Our target was a glutaredoxin from Eubacteriales, possibly a single domain of it: MSKKVIVYGNQGCPDCVKLKELFDREGIRYGEVDVLAGLGHFKKFLLLRDTHKEAFGPIIAQGKIGIPAVVVDDTDVYAELKADEADLSLFR

Our starting binder was this nanobody, numbered sequentially along its chain rather than by an antibody scheme: QVQLQESGGGLVQAGGSLRLSCAASGSKRVPPRMGWYRQAPGKQREFVAISMLSKDVYAGSVKGRFTISRDNAKNTVYLQMNSLEPEDTAVYYCNVFKRVRNYWGQGTQVTVSA

Backbone model:
Amino acid sequence: MSKKVIVYGNQGCPDCVKLKELFDREGIRYGEVDVLAGLGHFKKFLLLRDTHKEAFGPIIAQGKIGIPAVVVDDTDVYAELKADEADLSLFR
Amino acid sequence: QVQLQESGGGLVQAGGSLRLSCAASGSKRVPPRMGWYRQAPGKQREFVAISMLSKDVYAGSVKGRFTISRDNAKNTVYLQMNSLEPEDTAVYYCNVFKRVRNYWGQGTQVTVSA
């Protein structure tokens, strides 16, 4: 059974582009939330950050946004996921 | 599989100091990210400090009071906690983050009395 994978990001973020290219190449299905598409999407991302301080704490402390952020099965949150660090088994 | 063993917790008066240690075993190489989180009763586990190989990062609430350091030869991370306040009372967890996986220790209790 495939996992539900949602990627929070934006096309202006090079790391987001790299991650999506990796997922596309490896056949990982995912939904996308463009965090800058509008206030609704931005609020959705802020809620993610506000409710997942364990994942985003180090990111916030560094003054970073935390994208791409990947949510698996509505429970597992991976803030600022780098394509070269991704363990793809977590997303299949 | 990484196994983590914390030590150094205890009871201390406000204004006092404690030094936490966490030894990592089962890793072939020095973990690139080792750090500390804490969980107070009824609260979510929160970030405290993380040592990356090139820099250290602190939560705003502990910056200037806590210092993280590491001994890579022993695969051990330390948290020096100074100027402790009752609000620092929590179970402190060692954390290793490797290839998007989190490994956690069992936790060590720190209690700061007024």

The site had two parts. On a helical stretch, the target's Glu54 met the binder's framework residues Tyr37, Arg45 and Trp104, while the target's Gly57, Pro58, Ala61 and Gln62 met the binder's Phe47, Lys55 and Val57. In the other part, the target's Glu85 and Asp87 formed salt bridges with the binder's Arg33 and Arg101, and the binder's Val100 rested against the target's Tyr78, Leu81 and Leu90.

Every structure and effect on binding here was computed, so take them as presumably reasonable guesses rather than measurements.

## Step 1: position 101

Each step edited the best binder so far, which I'll call the reference. With arginine 101 to histidine, in CDR3, the binder ended up with better predicted binding. It gave up the salt bridge to the target's Asp87, which histidine only grazed, so the contacts didn't explain the gain. His101 was carried forward.

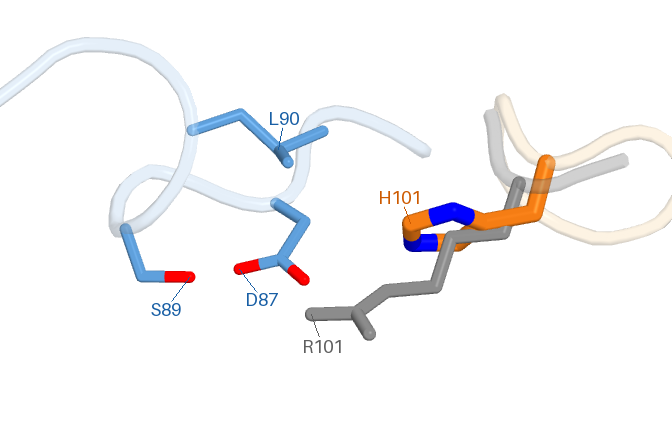
Arginine 101 (gray) to histidine (orange), with the target's Asp87, Ser89 and Leu90 in blue. Here and below, any dashes link polar atoms that lie close in one sampled model; the text counts only contacts that most of the models share.

## Step 2: position 99

Consider arginine 99 to isoleucine, also in CDR3. Predicted affinity fell far below the reference's. Arginine had only brushed the target's Asp84 and Glu85, yet the variant couldn't be placed reliably on the target. Perhaps a positive charge near those acids mattered even without close contact. Arg99 stayed.

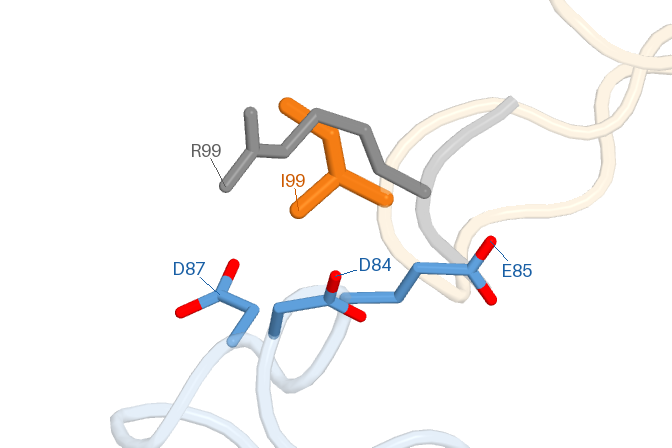
Arginine 99 to isoleucine, with the target's Asp84, Glu85 and Asp87.

## Step 3: positions 58 and 100

Next to the reference, the variant with tyrosine 58 to histidine, in CDR2, and valine 100 to alanine, in CDR3, was predicted to bind better. Position 58 hardly reached the target's Ala61 either way. Valine had leaned on the target's Leu81, whereas alanine met Tyr78 and made a backbone-to-backbone hydrogen bond with Glu85.

The binder's Arg99 and His101 also settled against the target's Asp87, the histidine with a hydrogen bond. A smaller side chain may have let the loop seat more closely, though neither replacement was tested alone. Both were kept.

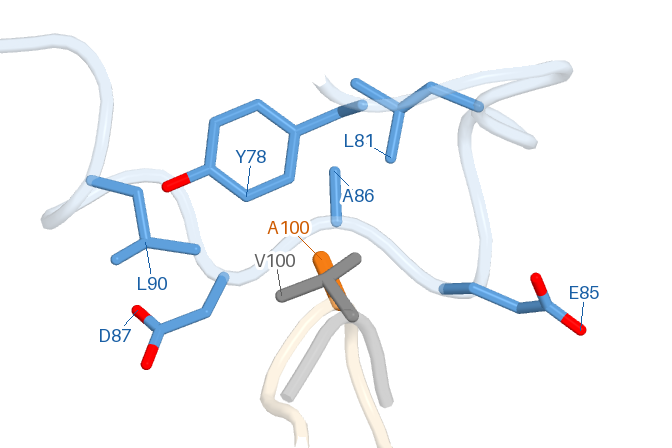
Valine 100 to alanine, with target residues including Tyr78, Leu81, Glu85 and Asp87.

## Step 4: positions 28 and 58

As for lysine 28 to serine, in CDR1, with histidine 58 back to tyrosine, modelled binding ended up about the same. Neither residue at 28 had a lasting target contact, and both rings at 58 merely skimmed the target's Ala61. That suggested alanine had mattered more in the previous step. The reference stood.

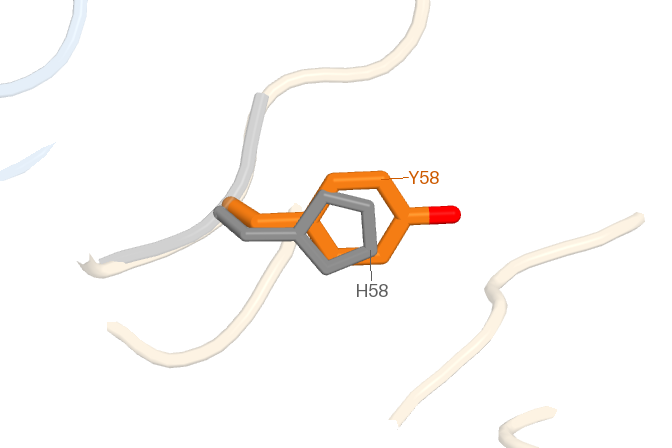
Histidine 58 to tyrosine, with no target residue near enough to draw.

## Step 5: position 99

Take arginine 99 to aspartate. Computed affinity was sharply lowered. In the reference, arginine lay against the target's Asp87 and hydrogen-bonded to the backbone of Ala86. Aspartate still touched Asp87 but lost that bond, and its negative charge was presumably unwelcome on an acidic loop. It was dropped.

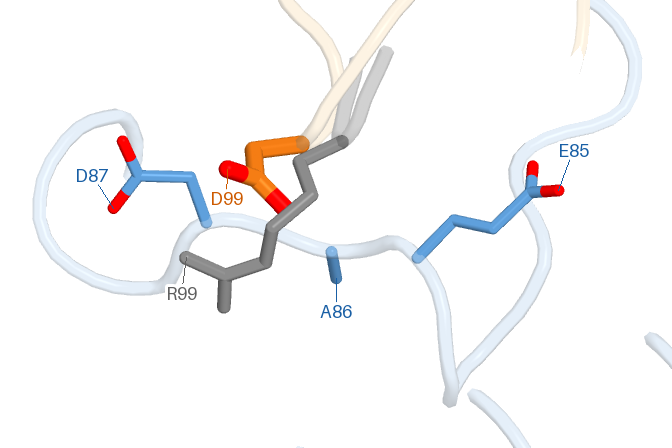
Arginine 99 to aspartate, with the target's Glu85, Ala86 and Asp87.

## Step 6: positions 58 and 101

The variant with histidine 58 to tryptophan and histidine 101 to leucine was predicted to bind far worse than the reference. Position 58 still scarcely met the target's Ala61. Leucine kept histidine's contact with the target's Leu90 but lost both the packing and the hydrogen bond with Asp87.

Elsewhere, the binder's Ala100 lost its backbone bond to the target's Glu85, while the binder's Ile50 gained contact with the target's Pro58. Losing Asp87 was a plausible cause, but this pair couldn't establish it. Neither replacement was kept.

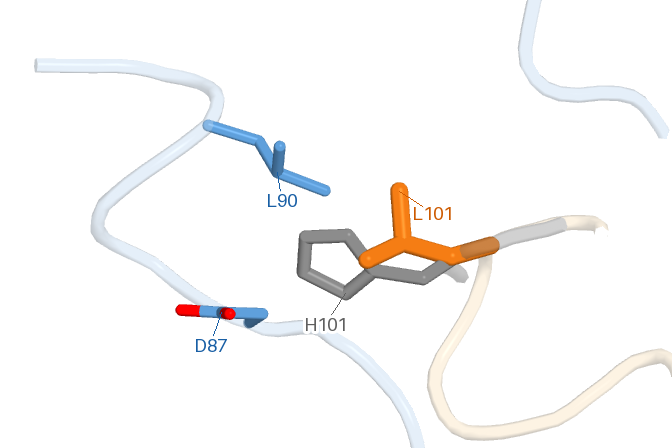
Histidine 101 to leucine, with the target's Asp87 and Leu90.

## Step 7: position 99

With arginine 99 to leucine, the binder ended up with weaker predicted binding. Leucine rested on the target's Glu85, giving up arginine's contact with Asp87 and its bond to the Ala86 backbone. A hydrocarbon side chain offers neither charge nor hydrogen bonds, which probably suited this polar loop poorly. Arginine remained.

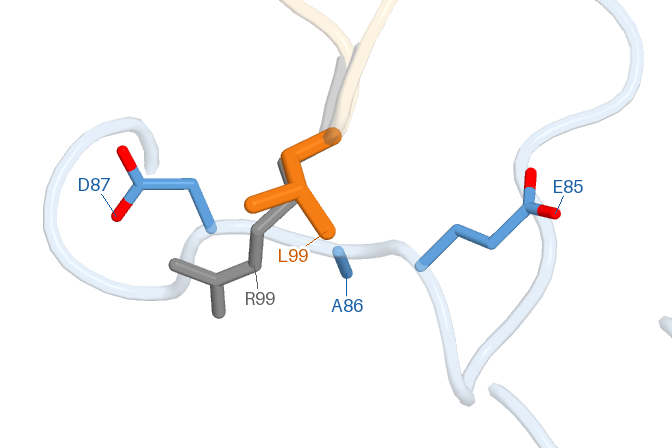
Arginine 99 to leucine, with the target's Glu85, Ala86 and Asp87.

## Step 8: positions 32 and 97

Consider proline 32 to lysine, in CDR1, with phenylalanine 97 to tyrosine, in CDR3. Relative to the reference, expected affinity was raised. Position 32 had no persistent contact before or after, and position 97 traded a glancing touch on the target's Glu85 for one on Leu81. The binder's Ala100 even lost its backbone bond to the target's Glu85. These contacts didn't account for the gain, and neither replacement could claim it alone. Both entered the reference.

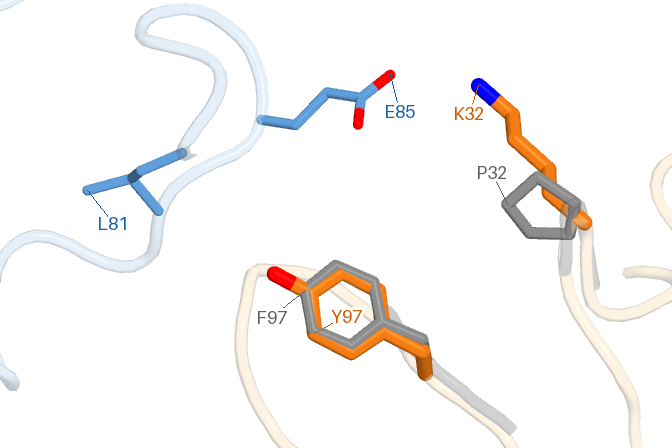
Phenylalanine 97 to tyrosine and proline 32 to lysine, with the target's Leu81 and Glu85.

## Step 9: position 99

Next to this new reference, the arginine 99 to tyrosine variant was predicted to bind worse. Arginine now lay against the target's Asp87, with a hydrogen bond between their backbones. Tyrosine preserved that bond but shifted its packing to the target's Glu85. Apparently the backbone bond couldn't substitute for arginine's side chain, and the reference was unchanged.

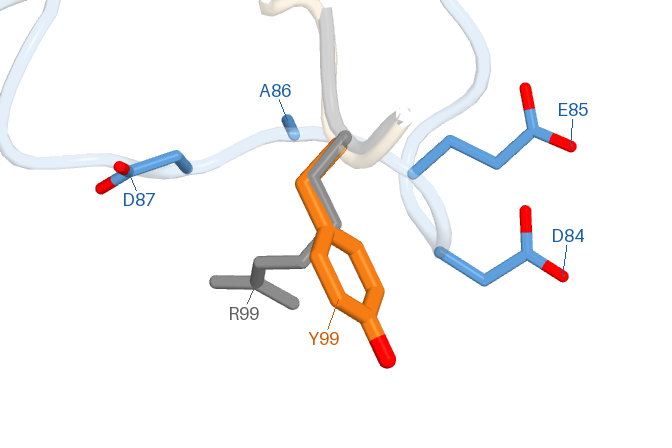
Arginine 99 to tyrosine, with the target's Asp84, Glu85, Ala86 and Asp87.

## Step 10: position 101

As for histidine 101 to leucine on its own, modelled binding ended up far worse. Leucine again held the target's Leu90 and let go of Asp87, and the binder's Arg99 lost its backbone bond to that aspartate. A like-charge encounter between the binder's Lys55 and the target's Lys64 also disappeared, without rescuing the variant.

Histidine can both pack and hydrogen-bond, and I would infer that this position needed the two together. It stayed.

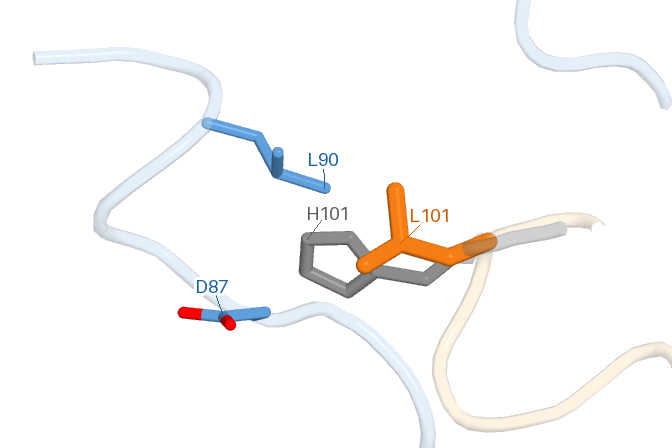
Histidine 101 to leucine, with the target's Asp87 and Leu90.

## Step 11: positions 100 and 101

Take alanine 100 back to valine, with histidine 101 to glutamine. Predicted affinity dropped steeply. Valine added the target's Leu81 and Glu85 to alanine's contact with Tyr78. Glutamine, however, hardly reached the target's Asp87 and lost Leu90, while the binder's Arg99 lost both its packing and its backbone bond with Asp87.

More contact at one position thus came with less on either side, and either replacement could have been responsible. Both were discarded.

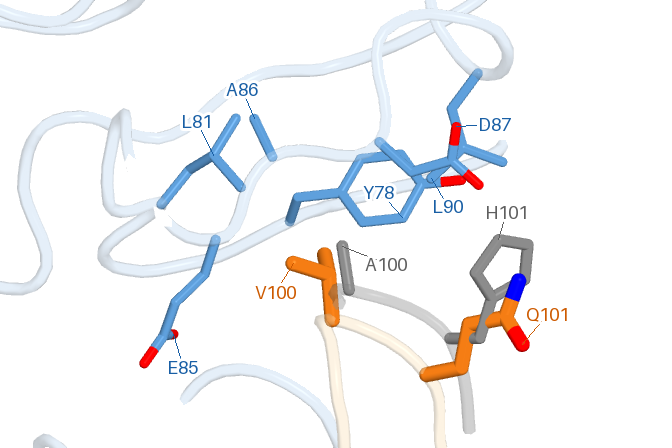
Alanine 100 to valine and histidine 101 to glutamine, with target residues including Tyr78, Leu81, Glu85 and Asp87.

## Step 12: positions 57 and 99

Against the reference, the variant with valine 57 to serine, in CDR2, and arginine 99 to lysine was computed to bind worse. Valine had fitted against the target's Ala61 and Gln62, which the smaller serine only brushed. Lysine kept the positive charge but lost the backbone bond to the target's Asp87, touching that region only lightly. Charge alone may not have been enough, although the serine clouded that reading. Neither was carried forward.

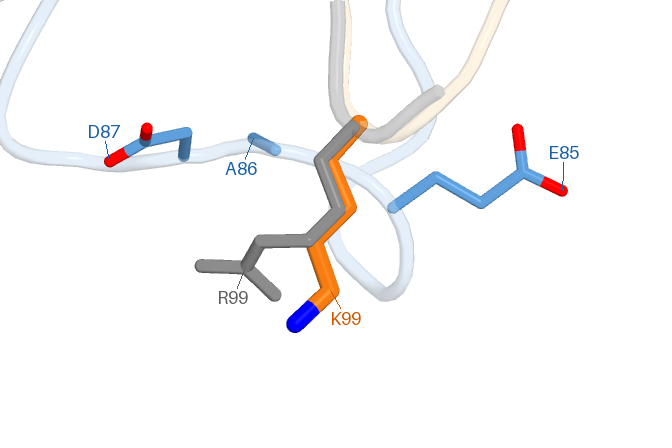
Arginine 99 to lysine, with the target's Glu85, Ala86 and Asp87.

## Step 13: positions 59 and 99

With alanine 59 to leucine, in CDR2, and arginine 99 to tyrosine, predicted binding ended up worse. Leucine lost alanine's faint contact with the target's Ala61. Tyrosine again kept the backbone bond to the target's Asp87 while moving its packing to Glu85. This resembled tyrosine alone, with no sign of compensation from leucine, and the reference stood.

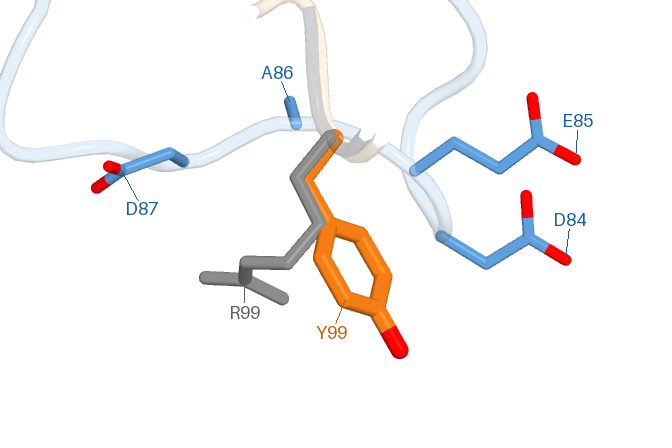
Arginine 99 to tyrosine, with the target's Asp84, Glu85, Ala86 and Asp87.

## Step 14: positions 58 and 101

Consider histidine 58 to serine with histidine 101 to methionine. Expected affinity was greatly lowered. Position 58 remained at the fringe of the target's Ala61. Methionine, like leucine, kept the target's Leu90 but lost Asp87, and the binder's Arg99 lost its backbone bond there too. The resemblance pointed to position 101 without isolating it. Both histidines stayed.

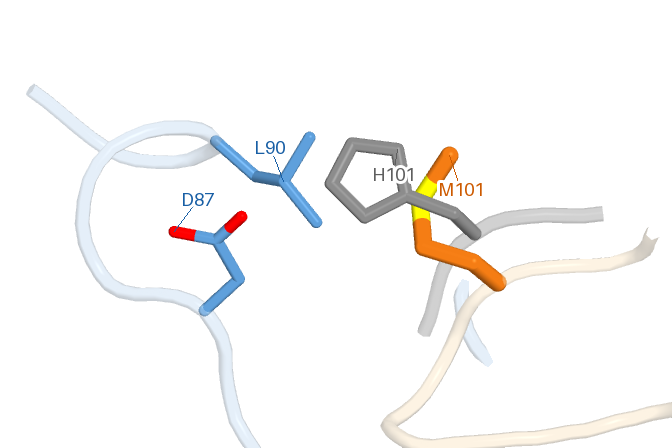
Histidine 101 to methionine, with the target's Asp87 and Leu90.

## Step 15: positions 33 and 99

Next to the reference, the variant with arginine 33 to leucine, in CDR1, and arginine 99 to asparagine was predicted to bind far worse. Arg33 had formed a salt bridge with the target's Glu85, and Arg99 had held the target's Asp87. The variant had no dependable placement, so its contacts couldn't be read. Removing two positive charges facing an acidic loop was a likely cause. The pair was dropped.

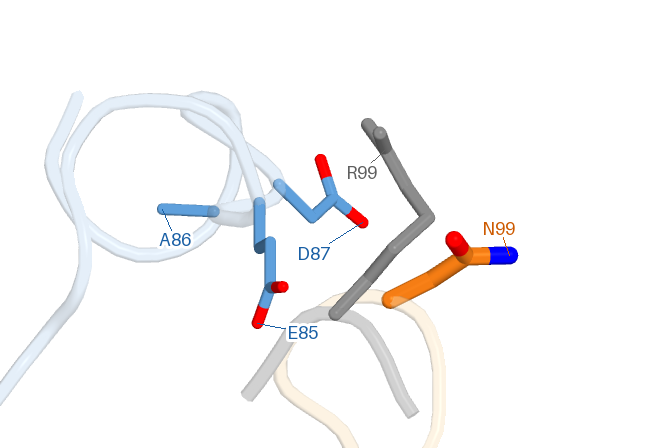
Arginine 99 to asparagine, with the variant laid onto the reference's pose beside the target's Glu85, Ala86 and Asp87.

## Step 16: positions 33 and 99

As for arginine 33 to tyrosine with arginine 99 to asparagine, modelled binding ended up far worse. The same arginines facing the target's Glu85 and Asp87 were gone, and the binder's position was again uncertain. An aromatic side chain able to hydrogen-bond evidently didn't rescue the pair. The reference was retained.

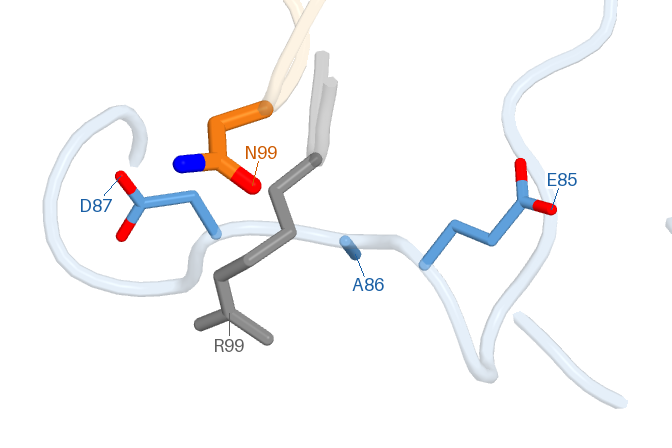
Arginine 99 to asparagine, with the target's Glu85, Ala86 and Asp87.

## The resulting design

The best design came from step 8 and was predicted to bind far better than the start. It carried proline 32 to lysine, tyrosine 58 to histidine, phenylalanine 97 to tyrosine, valine 100 to alanine and arginine 101 to histidine.

Its sequence was: QVQLQESGGGLVQAGGSLRLSCAASGSKRVPKRMGWYRQAPGKQREFVAISMLSKDVHAGSVKGRFTISRDNAKNTVYLQMNSLEPEDTAVYYCNVYKRAHNYWGQGTQVTVSA

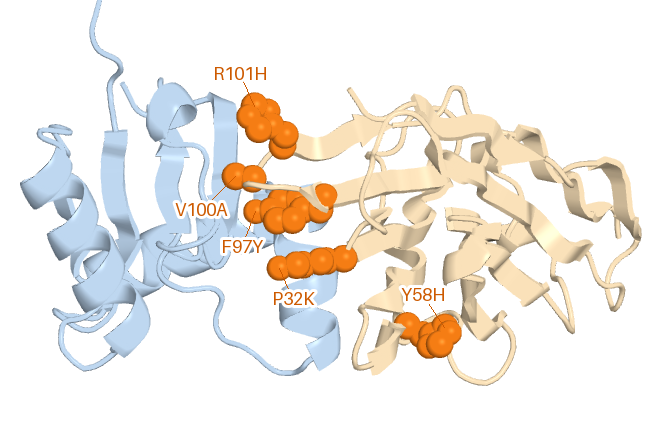
The final complex, with the target pale blue, the binder pale orange and side chains differing from the start as orange spheres.

So what did this target want? In the confidently modelled final interface, the binder's Tyr37, Arg45 and Trp104 surrounded the target's Glu54 with a backbone hydrogen bond, a salt bridge and aromatic packing. The binder's Phe47 and Val57 gave the neighbouring helical surface nonpolar cover, and its Lys55 hydrogen-bonded to the target's Gln62. None of these was varied alone.

Around the target's acidic loop, the predictions favored arginine at binder position 33 to pair with Glu85, arginine at 99 against Asp87, a small alanine at 100 against Tyr78, and histidine at 101 to bond with Asp87 while touching Leu90. The binder's Lys32 and Tyr97 were favored together for unclear reasons, and position 58 seemed to accept histidine or tyrosine.

The predictions argued against acidic, aliphatic or aromatic replacements at 99, against removing both arginines, and against side chains at 101 that gave up the hydrogen bond to the target's Asp87.